# Shaping a nanobody against a polar site on CueR

A surface rich in carboxylates and amides is hard to bind, because water already satisfies those groups and a binder must repay the hydrogen bonds it displaces. The site here was such a surface, mostly helical with a few aromatic rings, on the HTH-type transcriptional regulator CueR from an unclassified Limnohabitans. The binder was a 119-residue nanobody. All structures were computer models, and all binding effects were predicted from them rather than measured.

Target sequence: MRISELSAKTQVSVHRLRRYEAAGLIVSQRLPNGYRDYDEKTVRLVVFIAMSREMGFSLPFIAEYVPKFQSGQLTPQDMIEAIQQRVADIDQVIAEHQALRKKLIDHIGWFKNKQRKSK

Starting nanobody: QVQLVESGGGVVQPGRSLRLSCAASGFTFSLVRMGWYRQAPGKQRELVAYIRPISGSTRYADSVKGRFTISRDNSKNTMYLQMNSLKPEDTAVYYCARRNSSENGPNYWGQGTQVTVSS

In silico complex, binder last:
């Protein structure tokens, strides 16, 4: 199928499909007429990549799972492992922002005290 | 705050062994993929090995495969690198790193430990 049909079947924009191909996540074959052709297996792969991107996984991270996905050897345990890593990474960002928020609140207090003393 | 502290580096003769340790804190170690990287003088930092958190699956750079063994002890929040049959080419600073699922690679690094293999 051509890229426009792949886009329609997956609900992934042509722009995003080209990014997936540039990252080596999906492949096409050149037809004798010079057009790029994508097989039916690519529909499922694009959906997998798009869903993974929606969860916030990077393309290089997703790429590590693509061979198992394509071979039908990607297990629920593999997915749980990846998602638990994603949650742990989010938890770290939350903790860092909470620490920064506390520092900012403490600075407000420091400046408020400075205002009282200068008056 | 994420902290990764490497230890076990040193100067050894070719053919000898060293065991590196990485003590981790400030995150849920058991849920996160960890890796060892190294940087030789004048070269870019390169992956040596990584280990997945739940499956325990490992991957090795070709240059160290069969000689180095990565492992983890989740009860001690510690990752290890057993380095056997050391060669002068293994001379580098070795870094412990935490893989990030939303980035191109690790974004938390240890300070590094020097390994020097010379007669």
């Amino acid at each position: 199928m051509r890229i426009s049909e792949l886009s329609a079947k997956t609900q992934v924009s042509v722009h995003r499909l080209r990014r997936y191909e540039a990252a080596g996540l999906i492949v096409s074959q050149r037809l004798p007429n010079g057009y790029r052709d994508y097989d039916e297996k690519t529909v499922r792969l694009v959906v997998f990549i798009a869903m993974s991107r929606e969860m916030g996984f990077s393309l290089p991270f997703i790429a590590e799972y693509v061979p198992k996905f394509q071979s039908g050897q990607l297990t629920p345990q593999d997915m749980i492992e990846a998602i638990q890593q994603r949650v742990a990474d989010i938890d770290q960002v939350i903790a860092e922002h909470q620490a920064l928020r506390k520092k900012l609140i403490d600075h407000i207090g420091w400046f408020k005290n400075k205002q009282r003393k200068s008056k | 705050q994420v902290q990764l502290v490497e230890s076990g580096g040193g100067v050894v003769q070719p053919g000898r062994s060293l065991r590196l340790s990485c003590a981790a804190s400030g995150f849920t170690f058991s849920l996160v993929r960890m890796g060892w990287y190294r940087q030789a003088p004048g070269k870019q930092r390169e992956l040596v090995a990584y280990i997945r958190p739940i499956s325990g699956s490992t991957r090795y750079a070709d240059s160290v495969k069969g000689r180095f063994t990565i492992s983890r002890d989740n009860s001690k929040n510690t990752m290890y690198l057993q380095m056997n049959s050391l060669k002068p080419e293994d001379t580098a600073v070795y870094y412990c790193a935490r893989r990030n699922s939303s980035e191109n690679g690790p974004n938390y690094w240890g300070q590094g430990t020097q390994v020097t293999v010379s007669s």

Numbering is sequential along each chain and follows no antibody scheme. A script chose the substitutions, all in the binder, and applied them to the parent sequence, meaning the best design so far. Only an improvement replaced the parent.

## Candidate 1: R33I, Y50R, S55T

In CDR1, R33 formed a salt bridge with target E64 and a backbone hydrogen bond to target Q85. In CDR2, Y50 had no steady contact and S55 hydrogen-bonded to target E81. Predicted affinity with R33I, Y50R and S55T improved on the start, and all three were carried forward.

I33 kept the backbone bond and rested against target F61 and Q85, R50 took over the bridge to target E64, and T55 added packing against target E81. Relocating the charge may have freed position 33 for hydrophobic contact, although no substitution was tested alone.

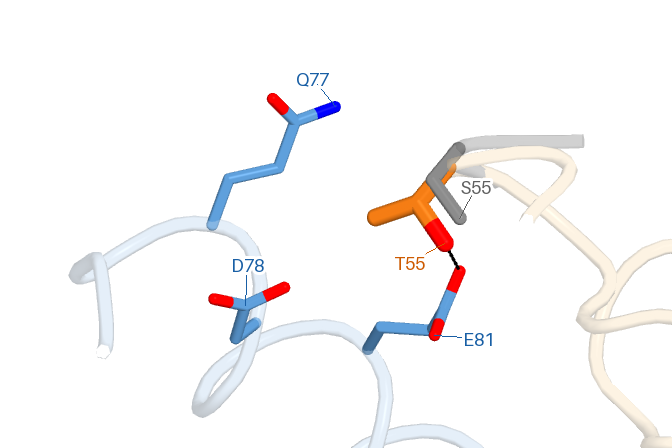
S55T beside target Q77, D78 and E81, with the old side chain gray, the new one orange and target residues blue. Only one of the repeated predictions is pictured each time, with dashes for its possible hydrogen bonds; the text follows the consensus of the predictions, so the two can differ.

## Candidate 2: I54S, S101A

I54 in CDR2 lay against target E81. S101 in CDR3 nestled among target F57, F61 and R86, hydrogen-bonding to target S58 and D89. Introduced into the parent sequence, I54S and S101A produced a predicted loss in binding.

S54 traded packing for hydrogen bonds to target Q77 and E81. A101 stayed in place but lacked the hydroxyl that had bonded to target D89. Either change could have been responsible.

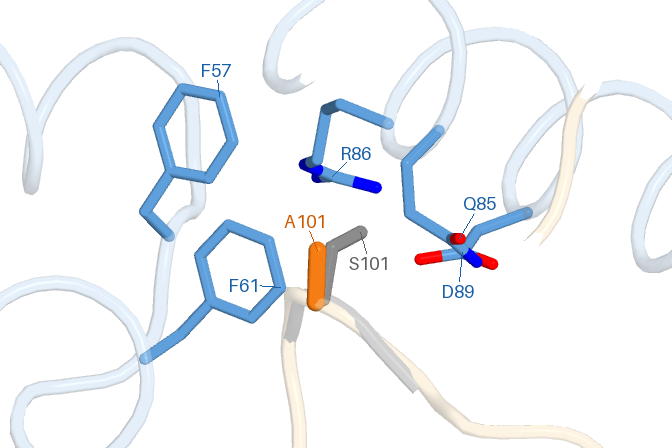
S101A among target F57, F61, R86 and D89.

## Candidate 3: P53G, S101A

P53G removed a CDR2 proline that touched target E81, while S101A again removed the hydroxyl facing target D89. Against the target, this variant was predicted to perform far worse than the parent sequence.

No reliable bound arrangement emerged. Glycine may have loosened a loop that proline had held in shape, compounding the lost hydrogen bond.

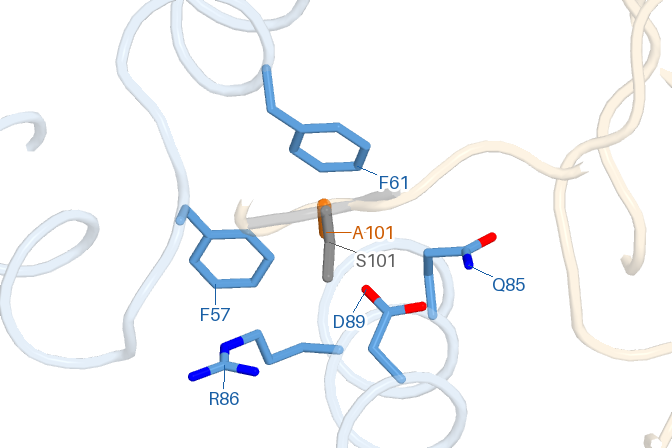
S101A with target F57, F61, Q85 and D89.

## Candidate 4: L31D, I33L, G56P

In CDR1, L31 touched target Q84 and A88, and I33 touched target F61 and Q85. The binder's G56, in CDR2, only grazed target E81. With L31D, I33L and G56P, the modelled hold on the target was weaker.

D31 made only glancing contact, L33 kept just its backbone bond, and P56 had no steady partner. Binder R52 also shifted from target E64 and Y65 toward target D78 and the like-charged K68. Reduced CDR1 packing and a disturbed CDR2 probably both mattered.

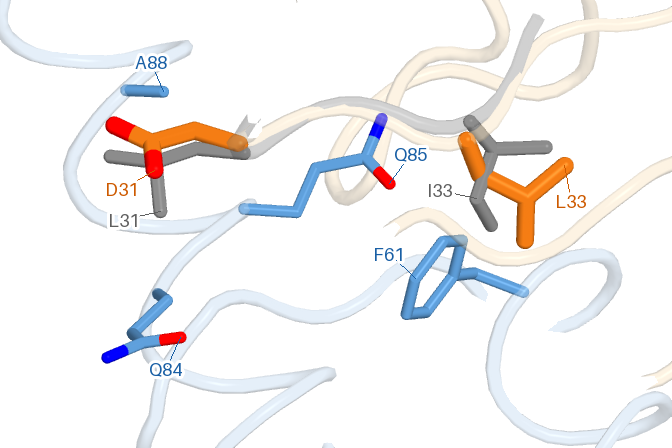
L31D and I33L near target F61, Q84, Q85 and A88.

## Candidate 5: R52H, R98V, S101H

R52 in CDR2 bridged to target E64 and hydrogen-bonded to target Y65, while R98 and S101 in CDR3 both engaged target D89. Built from the parent sequence, the R52H, R98V, S101H variant was predicted to be the far weaker binder.

It could not be placed with confidence. Removing two salt bridges while crowding a ring into the serine's space was a plausible cause.

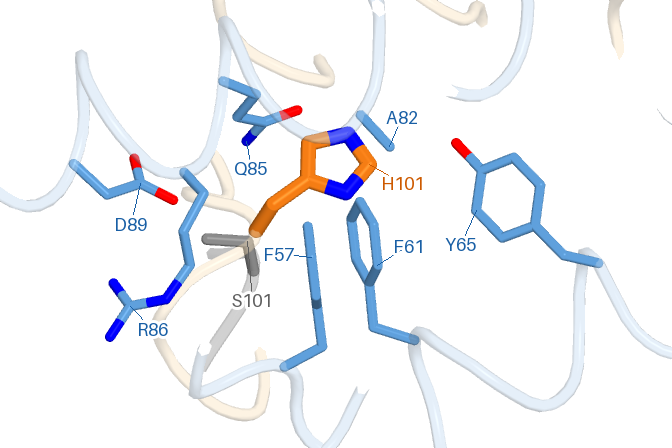
S101H laid onto the parent's pose, near target F57, F61, R86 and D89.

## Candidate 6: V32T

V32T swapped a methyl for a hydroxyl on a CDR1 residue that leaned on target Q85. Predicted affinity declined from that of the parent sequence.

T32 still touched target Q85, but packing was lost between binder I33 and target Q85, and between binder Y108 and target Q92. Since threonine and valine have similar shapes, the added polarity was the likely cost.

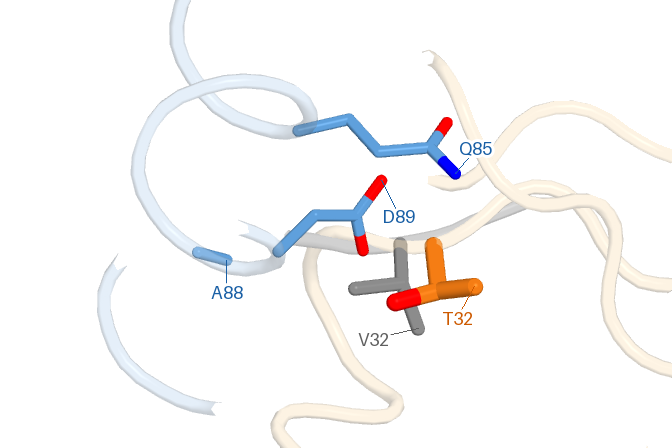
V32T beside target Q85, A88 and D89.

## Candidate 7: V32Q, E103Y

V32 sat against target Q85, and E103 in CDR3 bonded through its backbone to target S58. Introducing V32Q and E103Y into the parent sequence produced a large loss in computed binding.

The model gave no dependable contacts to explain it. A longer polar residue at 32 may have aggravated the problem seen with threonine, but the tyrosine could also have contributed.

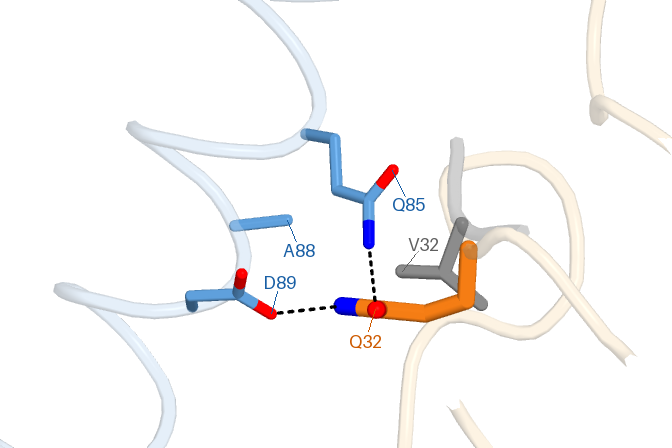
V32Q beside target Q85, A88 and D89.

## Candidate 8: R52Y, I54R, N100Y

R52 engaged target E64, Y65 and E81, I54 touched target E81, and N100 in CDR3 brushed target F61, Q85 and D89. The R52Y, I54R, N100Y variant performed far worse than the parent sequence in the predictions.

Its position on the target was uncertain. Two new rings and a long arginine may have been more than the interface could accommodate.

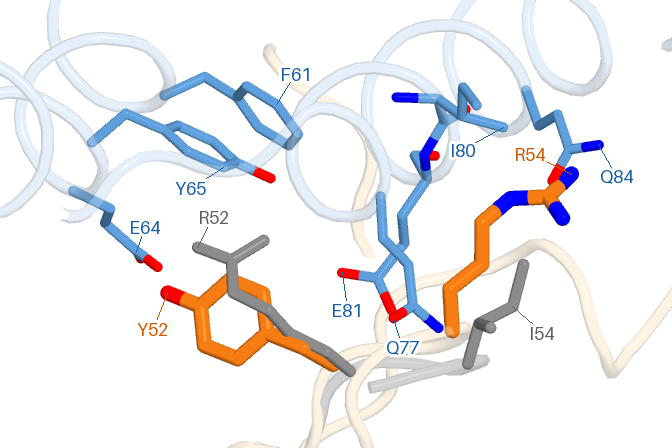
R52Y and I54R laid onto the parent's pose, near target E64, Y65, Q77 and E81.

## Candidate 9: R52K

R52K kept the positive charge but removed the guanidinium group that had bonded to target E64 and Y65. The binder's predicted hold on the target was stronger, and this became the parent sequence.

K52 hydrogen-bonded to the backbone of target E64 and still lay against target Y65 and E81. Binder R50 now packed against target E64 as well as bridging to it. The slimmer lysine may have let its neighbor settle closer, outweighing the lost salt bridge.

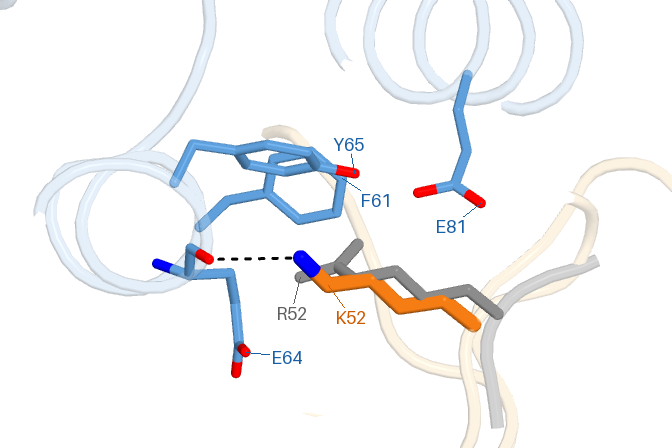
R52K among target F61, E64, Y65 and E81.

## Candidate 10: S102K, E103H, N104A

In CDR3, S102 skimmed target G56, S58 and R86, E103 bonded to target S58, and N104 rested on target P60. The variant built with S102K, E103H and N104A was expected to bind far more weakly than its parent.

No convincing complex was found. Lysine near target R86 may have been repelled, or three adjacent changes may have reshaped the loop.

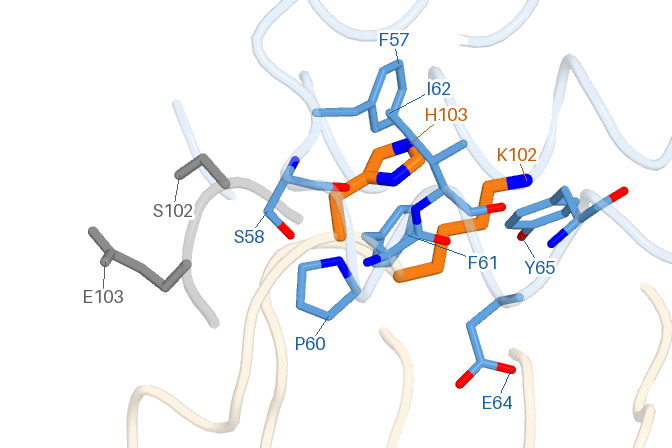
E103H and S102K laid onto the parent's pose, near target F57, S58, P60 and F61.

## Candidate 11: S101D, Y108L

S101 hydrogen-bonded to target D89, and Y108, at the end of CDR3, to target E96. With S101D and Y108L, predicted affinity fell far below that of the parent sequence.

The binding geometry was unresolved. Aspartate would probably have faced the like charge of target D89, and leucine could not replace the tyrosine's hydrogen bond.

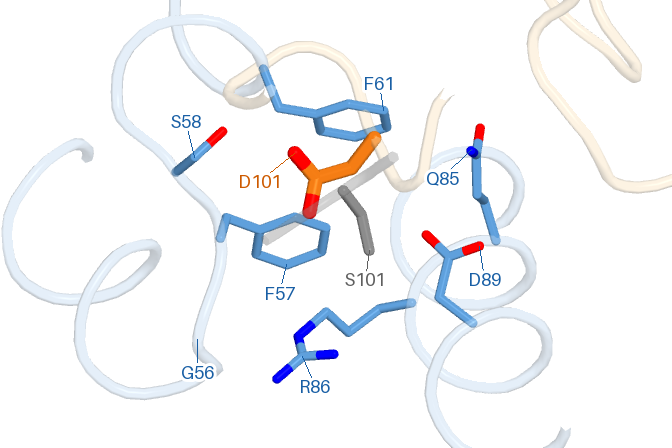
S101D laid onto the parent's pose, near target F57, F61, R86 and D89.

## Candidate 12: P53G, T55S, S102D

P53 and T55 both pressed against target E81, while S102 lightly touched target G56, S58 and R86. Introduced together, P53G, T55S and S102D produced a large predicted loss in binding.

There was no trustworthy structure to inspect. Both candidates containing P53G fared very poorly, which suggested a need for rigidity in CDR2 without isolating it.

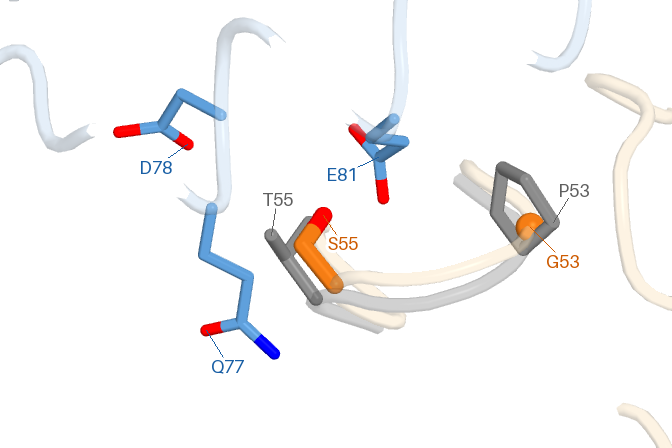
T55S and P53G laid onto the parent's pose, near target Q77, D78 and E81.

## Candidate 13: R99F

R99F replaced a CDR3 arginine that bridged to target E64 and bonded through its backbone to target Q85. Against the target, the variant was predicted to perform about on par with the parent sequence, which was retained.

F99 kept the backbone bond and lost the bridge, while binder T55 gained contact with target Q77. The bridge may have been dispensable because binder R50 already paired with target E64.

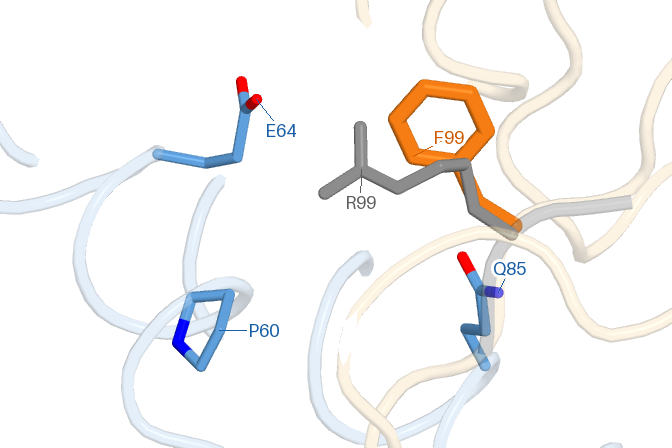
R99F near target P60, E64 and Q85.

## Candidate 14: R50Y, K52G, R99I

R50, K52 and R99 all engaged target E64, the arginines at its side chain and the lysine at its backbone. In the R50Y, K52G, R99I variant, the computed hold on the target was far weaker.

The model settled on no clear placement. Losing one arginine had been tolerated, but removing all three positive residues probably left this acidic patch poorly matched.

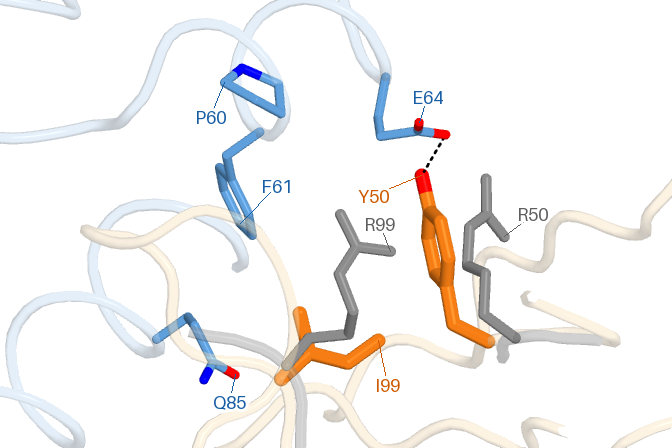
R99I and R50Y near target P60, F61, E64 and Q85.

## Candidate 15: T55I, R98T, S101A

T55 hydrogen-bonded to target E81, while R98 and S101 held target D89. The variant carrying T55I, R98T and S101A was predicted to be a much weaker binder than the parent sequence.

Its contacts could not be assigned reliably. Each substitution removed a group that had bonded to a target carboxylate, so the losses may have accumulated.

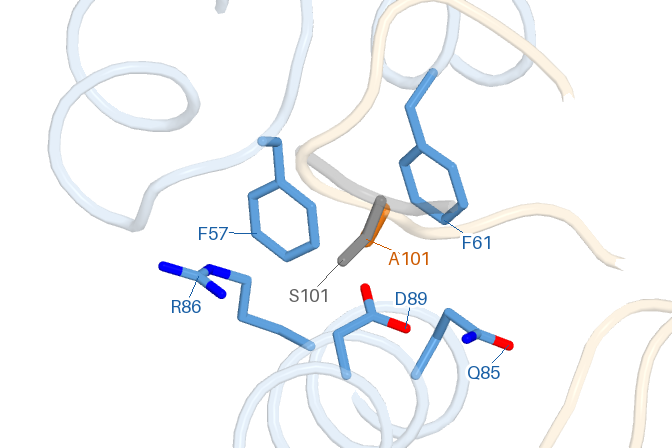
S101A near target F57, F61, R86 and D89.

## Candidate 16: I54T

I54T put a smaller, more polar residue where isoleucine had touched target Q77 and E81. Predicted affinity showed no real departure from the parent sequence, so isoleucine stayed.

T54 lost contact with target Q77 but kept its packing and backbone bond with target E81. The full bulk of isoleucine seemed unnecessary.

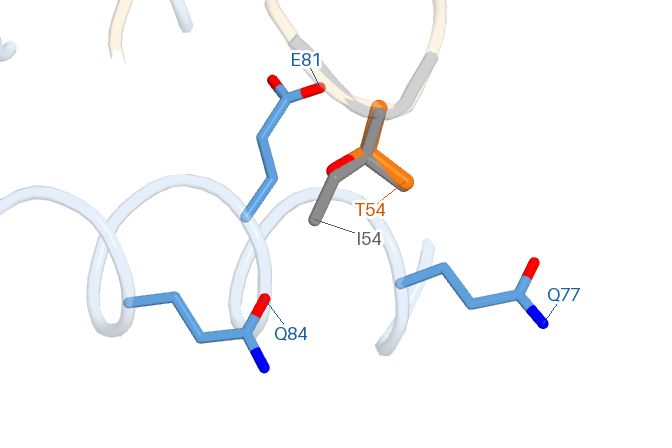
I54T beside target Q77, E81 and Q84.

## Candidate 17: S101K

S101K changed only the serine tucked among target F57, F61 and R86 and bonded to target D89. Introduced into the parent sequence, it produced a large loss in modelled binding.

No credible bound structure resulted. Although lysine could in principle pair with target D89, it was probably too long for this recess and too close to the positive target R86.

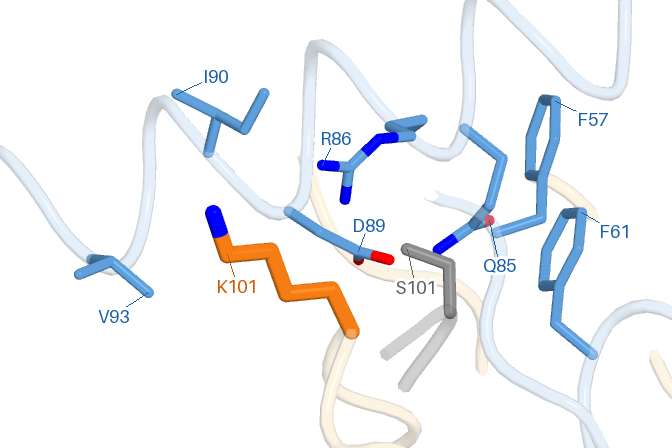
S101K among target F57, F61, R86, D89 and I90.

## Candidate 18: I54A, S57D

I54 lay against target Q77 and E81, while S57, also in CDR2, had no lasting contact. The I54A, S57D variant was predicted to perform better against the target and became the parent sequence.

A54 preserved both interactions with target E81, and binder T55 picked up contact with target Q77. D57 formed a salt bridge with target K68, despite lying near the like-charged target D78. That bridge was a plausible source of the gain, but neither substitution was tested separately.

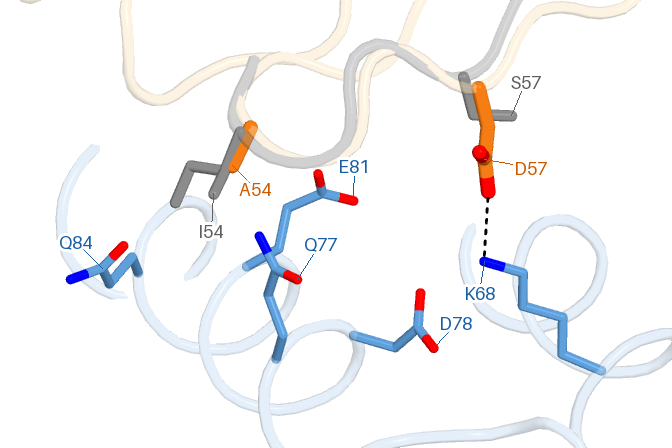
I54A and S57D near target K68, Q77, D78 and E81.

## Candidate 19: S102T

S102T added a methyl group to the CDR3 serine that grazed target G56, S58 and R86. The binder's predicted hold was weaker, and the substitution was dropped.

T102 packed against target R86, so the contacts did not explain the decline. A branched side chain may have strained the loop.

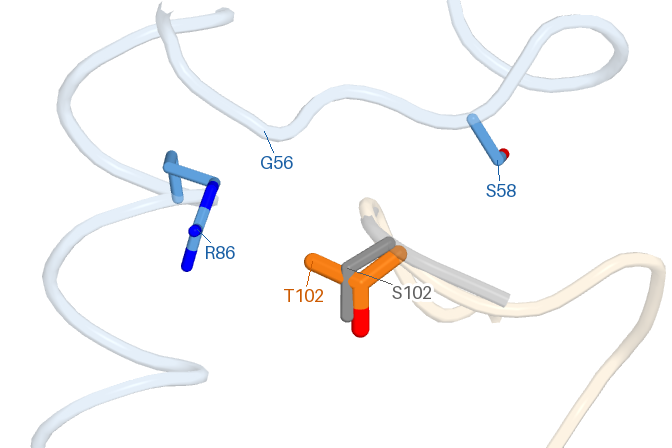
S102T beside target G56, S58 and R86.

## What this target wants from a binder

The best design was candidate 18, carrying R33I, Y50R, R52K, I54A, S55T and S57D. It was predicted to bind far better than the start, with moderate confidence in the modelled interface.

Final nanobody: QVQLVESGGGVVQPGRSLRLSCAASGFTFSLVIMGWYRQAPGKQRELVARIKPATGDTRYADSVKGRFTISRDNSKNTMYLQMNSLKPEDTAVYYCARRNSSENGPNYWGQGTQVTVSS

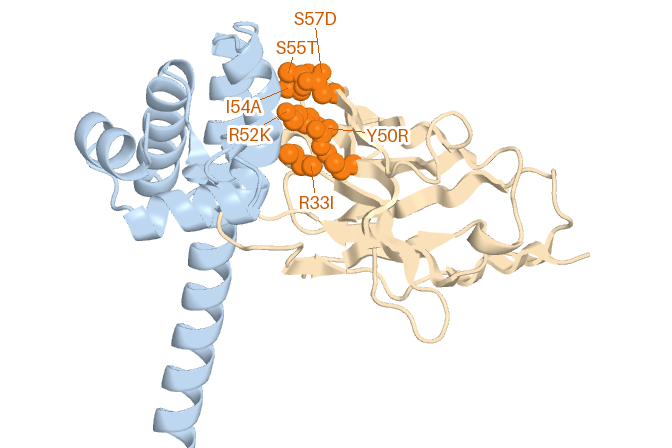
The final complex, with the target pale blue, the binder pale orange and side chains that differ from the start as orange spheres.

The predictions favored matching the target's charges. Binder R50, K52, R59 and R99 surrounded target E64, although R99 was replaceable by phenylalanine. Binder R98 paired with target D89, and binder D57 with target K68. Around target E81, the favored CDR2 had proline at 53 and threonine at 55, while position 54 bonded through its backbone and needed little bulk.

In CDR1, the models preferred nonpolar L31, V32 and I33 against target Q84, Q85, A88 and F61. In CDR3, they preferred small serines at 101 and 102, with S101 fitting beside the target's aromatic rings and bonding to target D89. Binder Y108 added a hydrogen bond to target E96.

The clearest things to avoid, judging by single substitutions, were a long positive side chain at 101 and threonine at 32 or 102. Combined substitutions also argued, less directly, against other replacements at 101, glycine at 53, and removing several partners of the target's carboxylates at once.